Designing an antibody against a bacterial CENP-V/GFA domain-containing protein

The surface this antibody Fv covers on its target, a bacterial CENP-V/GFA domain-containing protein, is a largely hydrophobic patch of strands and loops, bordered by a helical lysine and a glutamine near the chain's end. All structures and binding effects described here are computed, not measured.

Target sequence: MNVKYSGQCLCGEISYSVDIEPMFTGNCHCKDCQRSSGSAFIPAMIFPEKNVAVSGEVKYFESQADSGHMHKRGFCPNCGSQLFARFSNMPGVLGIKAGTLDDSSNYVPKLDFHVGSAAPWDFMNPDLPKKKGSAQS

Starting design: VH: QVQLVQSGAEVKKPGSSVKVSCKASGYIFGVPFIHWVRQAPGQGLEWMGVIFIVFGSADYNQRFKGRVTITADESTSTAYMELSSLRSEDTAVYYCAREDPDLVALAYWGQGTLVTVSS VL: DIVMTQTPLSLSVTPGQPASISCRSSRSLVMLDGDSLLHWYLQKPGQSPQLLIYKASNRAIGVPDRFSGSGSGTDFTLKISRVEAEDVGVYYCSQSRTLLVTFGQGTKLEIK

Modelled complex:
Amino acid sequence: MNVKYSGQCLCGEISYSVDIEPMFTGNCHCKDCQRSSGSAFIPAMIFPEKNVAVSGEVKYFESQADSGHMHKRGFCPNCGSQLFARFSNMPGVLGIKAGTLDDSSNYVPKLDFHVGSAAPWDFMNPDLPKKKGSAQS
Amino acid sequence: QVQLVQSGAEVKKPGSSVKVSCKASGYIFGVPFIHWVRQAPGQGLEWMGVIFIVFGSADYNQRFKGRVTITADESTSTAYMELSSLRSEDTAVYYCAREDPDLVALAYWGQGTLVTVSS
Amino acid sequence: DIVMTQTPLSLSVTPGQPASISCRSSRSLVMLDGDSLLHWYLQKPGQSPQLLIYKASNRAIGVPDRFSGSGSGTDFTLKISRVEAEDVGVYYCSQSRTLLVTFGQGTKLEIK
């Protein structure tokens, strides 16, 4: 296996490796992402699940998004770090929160999306494309 | 039941372009990837590219990059493949196909679209 | 790119007799979980390809048990225990280990 990315939770009990480039990268500024992270946005990388190896026991919190899709947020039950996302409208796809990467320089976002929900203190790179709603809005 | 329905056969002149559609049904929000595969007469299967419908992200076989553009309309669950600068060697049946996320294999195939490029 | 090589490229088989097709990949198809992402497809005359075997050895829904797949890593085999008239067509192996899918050259199966 040719590992391209790796990452872990704060305590190190959950780790992952990835052998492919992401299908999508972008910063999600939606309110659910703000509340779940305690931050201004989630730096998201999207991969086929088949290309991600996860070690450790991940716990998921399930919620319904405004679109009606179920969203599962994976976190470490020991340290609370949020690492993963799964979506009912994207079976076989795994989201990885880029803040958990071992090498943070590997995250290159393509856009900021859901910026219509962004906090007033959310300072963004002005050169990055902005979407008021979803990445395809 | 998942179905992939493609647009009809086309006859094209060299140098023109063709755009083939592939509509997925049976999954309103569960068709994340559509692959395009072509087959020239008497030849094997050749993978052209894939699109991640939700984000509109496409990856291409380098052989076709520059001539092929794959796009999608999530609202209609439809993928499109456009091949430009057509040559007689592009005469083929063009298939769309979808992975099953559990099988990790191309489990669903469209009926195919014959594109004939006649000089 | 992962190159897939099938042998033989053509088979002519008497009905009721066995058939065997080999597929070799230029790189290992093993996933992190140990599965090999090698699949077999049958394209019957005038039809789209249809999935026969996924992850080296699992039969797709509706595929008769006379079809079996084996192998791991780089070397794979499709076997038909008793060839029937309806098995005529071209058999392809394929890998989905990468987003760039590749196919073997195909093996044409005919009834003699």

Binder residues carry H: for the heavy chain or L: for the light, and target residues have no prefix. Numbering is sequential along each chain. Each variant is made from the baseline, the best design so far.

L:Met31Gln changes a CDR-L1 methionine that rests against Lys50. Predicted affinity is higher than the starting design's, and the variant becomes the baseline. The glutamine hydrogen-bonds to the Lys50 backbone, so the gain probably comes from giving that polar group a partner.

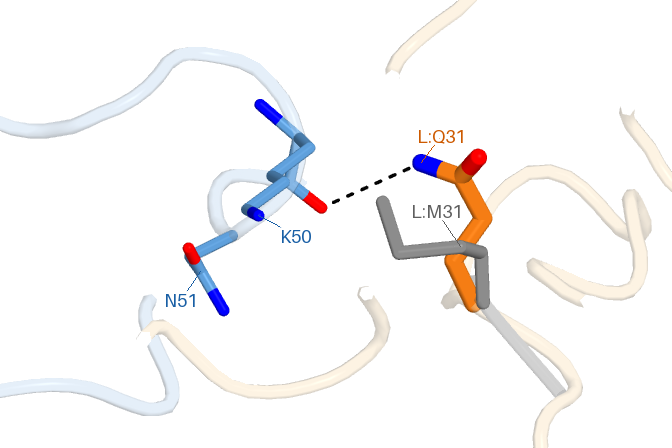
L:Met31Gln beside Lys50 and Asn51, with the old side chain gray, the new one orange and target residues blue. Only one of the repeated predictions is pictured each time, with dashes for its possible hydrogen bonds; some don't hold up in repeat predictions, and the text doesn't count them.

H:Phe52Leu + H:Gly56Asp alters CDR-H2, where the phenylalanine contacts Met23 and the glycine has no steady partner. Following these mutations, the antibody is predicted to bind more strongly, and both are kept. Leucine retains Met23 and aspartate reaches Gln136, while H:Pro32 gains contact with Met90 and L:Leu99 with Met23. The loops may settle more closely, though neither mutation can be credited alone.

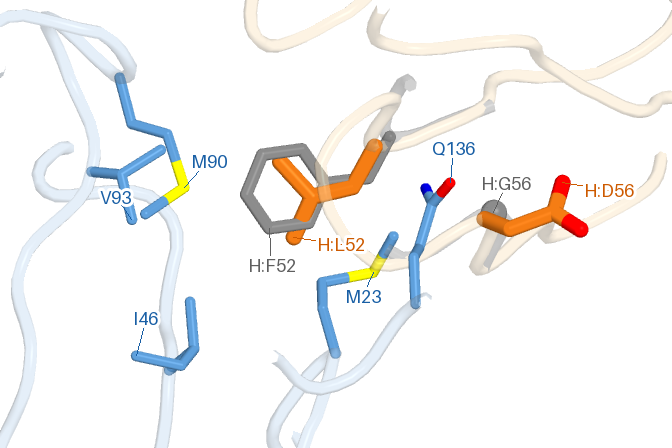
H:Phe52Leu + H:Gly56Asp with Met23, Ile46, Met90, Val93 and Gln136.

H:Asp56His + L:Ser96Trp replaces the aspartate against Gln136 and a CDR-L3 serine whose backbone hydrogen-bonds to Lys50. In short, expect much worse binding, so the baseline stands. The variant cannot be placed reliably on the target. Tryptophan may be too bulky here, but there are no contacts to confirm it.

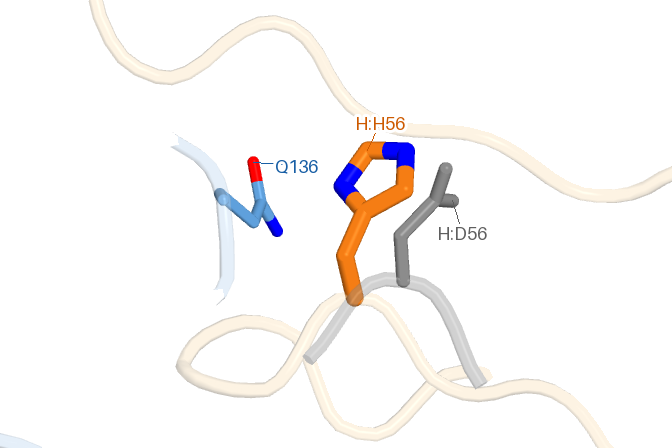
H:Asp56His near Gln136, with the variant laid onto the earlier pose.

L:Asp33Glu lengthens a CDR-L1 side chain with no lasting target contact. Variant and baseline are predicted to bind about equally, and aspartate stays. Glutamate also finds no partner. The L:Arg97 backbone gains a hydrogen bond to Asn51, perhaps offsetting the loss of the L:Gln31 bond and of light-chain contacts with Met1.

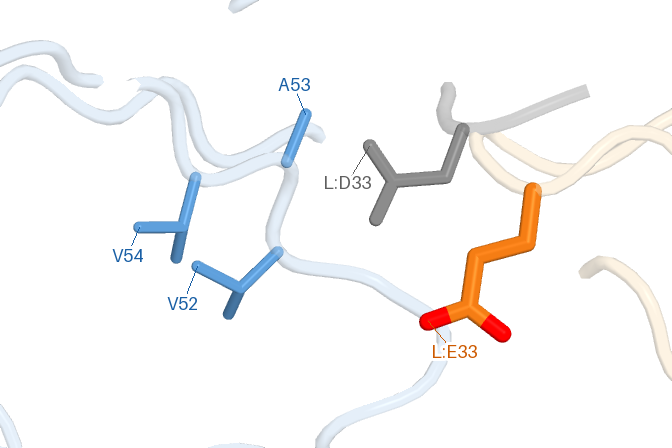
L:Asp33Glu with the target's Val52, Ala53 and Val54.

H:Gly30Arg + H:Pro101Leu changes a CDR-H1 glycine that grazes Ser88, Asn89 and Pro91, and a CDR-H3 proline lying against Pro91. Under these mutations, the modelled interface becomes far weaker, and both are dropped. No dependable pose emerges to explain why. Glycine and proline both shape loops, so either replacement could disturb the fit.

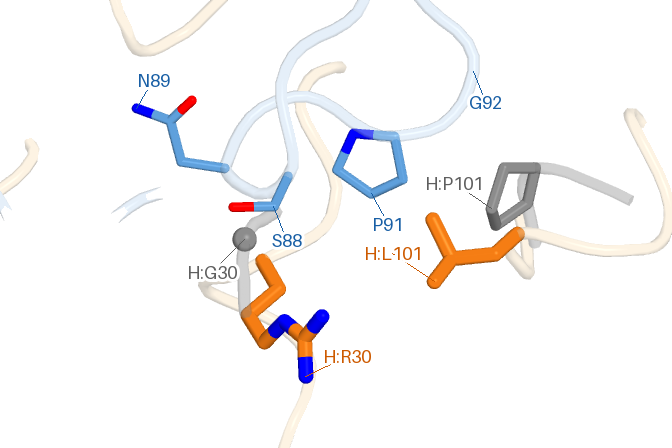
H:Gly30Arg + H:Pro101Leu beside Ser88, Asn89, Pro91 and Gly92.

H:Phe55Ala + L:Asp33Lys removes a CDR-H2 ring nestled among Phe24, Ile46, Met90 and Ala135, and reverses the charge at the unengaged light-chain position. Computed affinity is far lower than that of the baseline, which is retained. Alanine reaches only Phe24, lysine hydrogen-bonds to the Glu49 backbone, and light-chain contacts with Met1 are lost. Stripping away hydrophobic packing is the likeliest cause, although the pair is not separated.

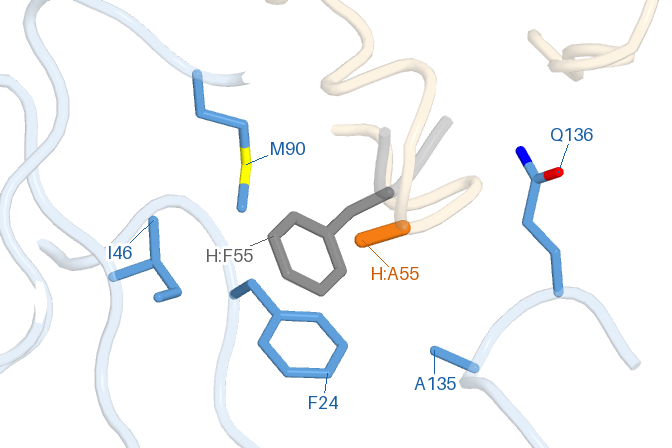
H:Phe55Ala among Phe24, Ile46, Met90, Ala135 and Gln136.

H:Pro32Thr replaces a CDR-H1 proline touching Met90 and Pro91. Following this mutation, the antibody is expected to bind more strongly, and threonine joins the baseline. It keeps Met90 and hydrogen-bonds to the Pro91 backbone. Proline has no hydrogen-bond donor, which plausibly explains the difference.

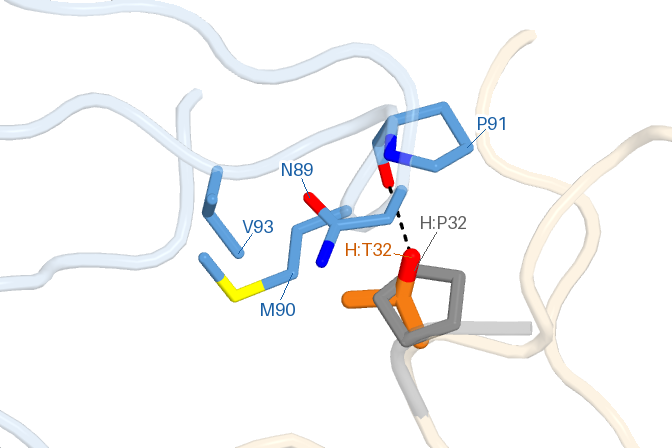
H:Pro32Thr with Asn89, Met90, Pro91 and Val93.

H:Thr32Pro + H:Phe33Tyr exchanges that threonine, with its Met90 and Pro91 contacts, and adds a hydroxyl to the ring against Met23, Pro48 and Val93. The short version is much worse predicted binding, and neither is kept. Proline touches Met90, Pro91 and Val93 but forfeits the hydrogen bond, while tyrosine keeps the ring's partners. Undoing the previous gain probably explains part of the drop, and a hydroxyl among nonpolar neighbours may add to it.

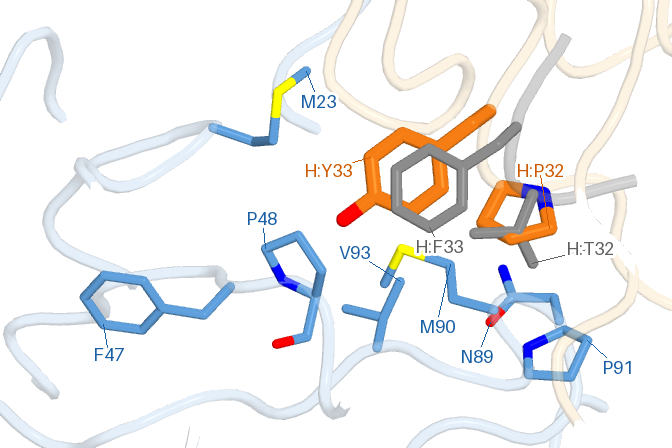
H:Thr32Pro + H:Phe33Tyr with Met23, Pro48, Met90, Pro91 and Val93.

H:Leu52Tyr + L:Leu99Pro changes two leucines that meet Met23, the CDR-L3 one also touching Ile20. Against the baseline, the variant is modelled to bind far more weakly and is set aside. Its placement is too uncertain to read contacts from. Tyrosine might crowd the patch, or proline might distort CDR-L3.

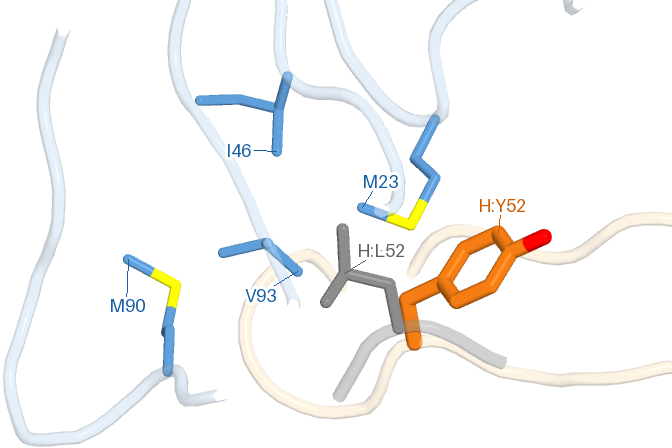
H:Leu52Tyr near Met23, Ile46, Met90 and Val93.

L:Leu32Val + L:Leu100Gln shortens a CDR-L1 leucine on Ala53 and replaces a CDR-L3 leucine with no steady target contact. With this pair, the predicted interface becomes stronger, and both carry forward. Valine still meets Ala53 and glutamine remains unengaged, so the contacts do not explain the gain.

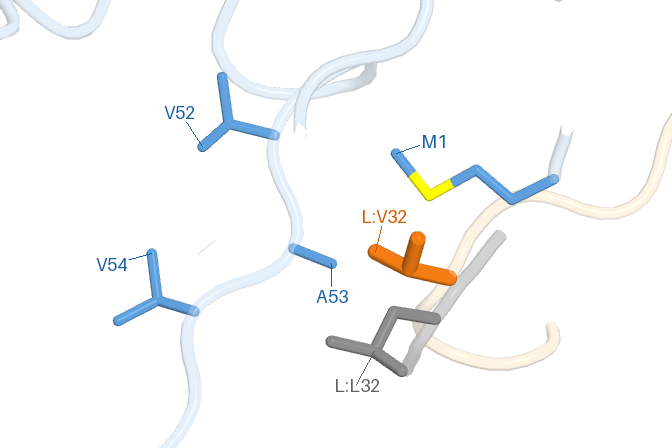
L:Leu32Val with the target's Met1, Val52, Ala53 and Val54.

H:Ser57Arg enlarges a CDR-H2 serine that only brushes Met23 and Phe24. Predicted affinity is far lower than the baseline's, so serine stays. Arginine lies against Met23 and H:Glu99 gains a salt bridge with Lys50, but the H:Ile53 backbone loses its hydrogen bond to Gln136. A long, charged side chain beside this hydrophobic patch may unsettle the loop.

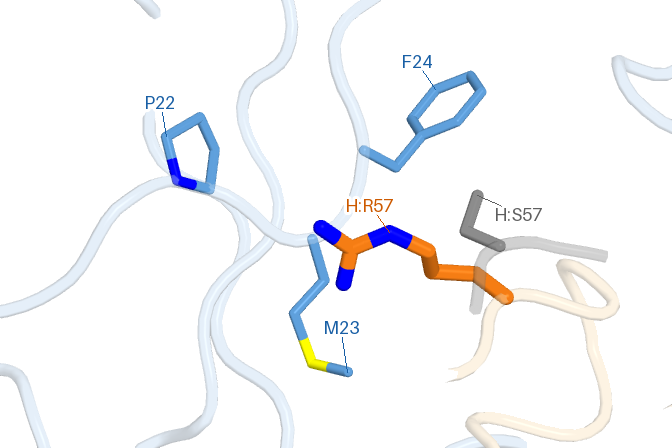
H:Ser57Arg beside Pro22, Met23 and Phe24.

H:Leu52Phe + L:Ser96Thr restores the ring in place of the leucine on Met23 and adds a methyl to the serine whose backbone bonds to Lys50. In brief, binding is expected to be much worse, and the baseline holds. Phenylalanine adds Val93 and threonine keeps the Lys50 bond. However, H:Ile53 and H:Val54 lose their backbone bonds to Gln136, and H:Thr32 leaves Met90. New packing on Gln136 and a salt bridge from H:Glu99 to Lys50 apparently cannot compensate. Either mutation could be responsible.

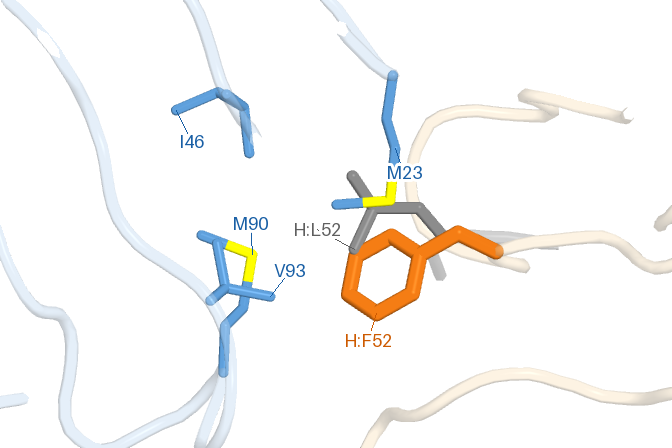
H:Leu52Phe with Met23, Ile46, Met90 and Val93.

H:Asp56Lys + H:Ser57Phe replaces the aspartate on Gln136 and the serine skimming Met23 and Phe24. The variant is computed to bind far more weakly than the baseline and is discarded. Lysine has no steady partner, while phenylalanine meets Met23. The antibody shifts, separating H:Thr32 from Met90 and Pro91, and H:Phe33 from Met23. Bulk at H:57 may drive this, though the charge reversal could contribute.

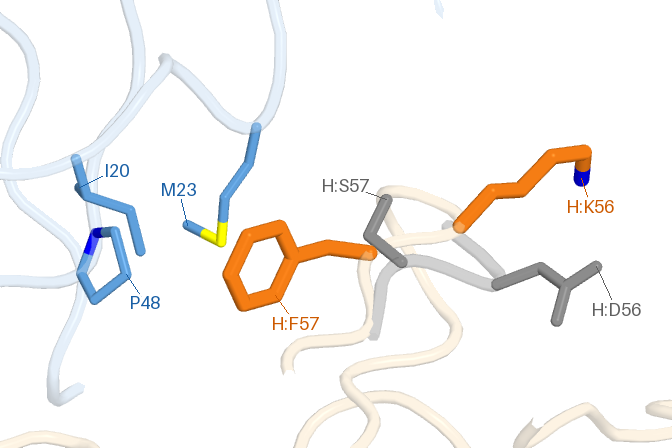
H:Asp56Lys + H:Ser57Phe with Ile20, Met23 and Pro48, the old binder laid onto the new pose.

H:Val54Leu + H:Ser57Leu enlarges the same lightly engaged serine and a CDR-H2 valine that touches Met90 and bonds through its backbone to Gln136. Under these mutations, the interface is predicted to become much weaker, and neither is adopted. The pose shifts: H:Leu54 meets Ile46, Phe87 and Met90 without the Gln136 bond, H:Leu57 reaches Phe24, Phe113 and Lys131, and H:Phe55 loses Ala135. The added hydrophobic contact seems a poor trade for the loop's former seating.

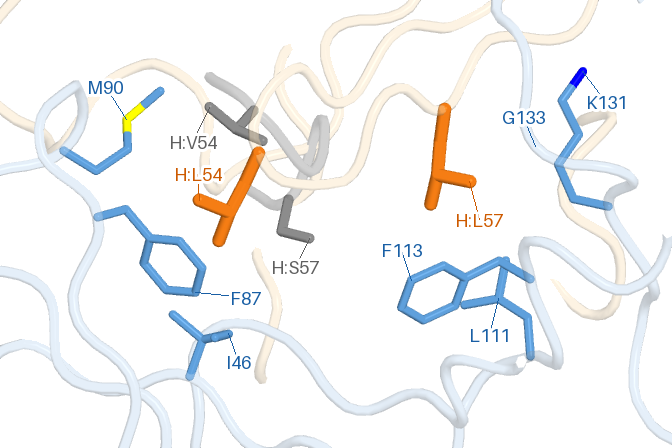
H:Val54Leu + H:Ser57Leu with Ile46, Phe87, Met90, Phe113 and Lys131.

The best design combines H:Pro32Thr + H:Phe52Leu + H:Gly56Asp + L:Met31Gln + L:Leu32Val + L:Leu100Gln. It is predicted to bind far better than the start, with a confidently modelled interface.

Final design: VH: QVQLVQSGAEVKKPGSSVKVSCKASGYIFGVTFIHWVRQAPGQGLEWMGVILIVFDSADYNQRFKGRVTITADESTSTAYMELSSLRSEDTAVYYCAREDPDLVALAYWGQGTLVTVSS VL: DIVMTQTPLSLSVTPGQPASISCRSSRSLVQVDGDSLLHWYLQKPGQSPQLLIYKASNRAIGVPDRFSGSGSGTDFTLKISRVEAEDVGVYYCSQSRTLQVTFGQGTKLEIK

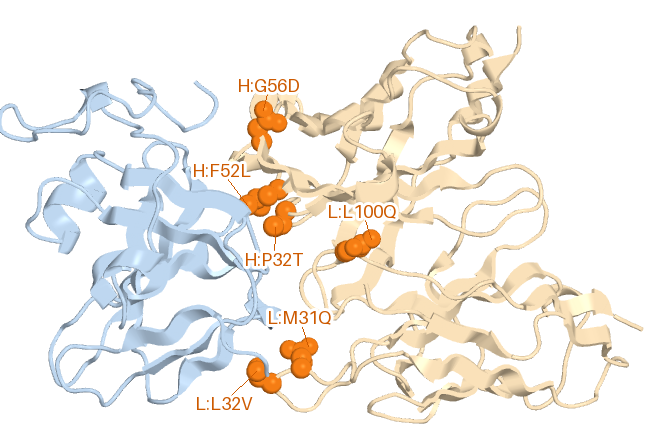
The final complex, with the target pale blue, the binder pale orange and side chains that differ from the start as orange spheres.

The predictions favor a hydrophobic centre, with phenylalanines at H:33 and H:55 and leucines at H:52 and L:99 covering the patch around Met23, Phe24, Ile46, Met90 and Val93. At its edges, they favor hydrogen bonds involving backbone atoms: threonine at H:32 to Pro91, H:Ile53 and H:Val54 to Gln136 with H:Asp56 alongside, and L:Ser96 to Lys50. H:Pro101 rests on Pro91, while H:Val104 and L:Leu37 give Lys50 nonpolar neighbours. Glutamine is preferred to methionine at L:31, although its hydrogen bond is not among the final contacts.

The predictions also favor keeping H:57 small, since every variant that enlarges it fares much worse. On the less direct evidence of paired mutations, they discourage trimming H:Phe55, adding a hydroxyl to H:Phe33, placing aromatics at H:52, enlarging L:Ser96 and replacing H:Gly30 or H:Pro101. Above all, they argue against extra packing that costs the backbone bonds to Gln136 or Pro91.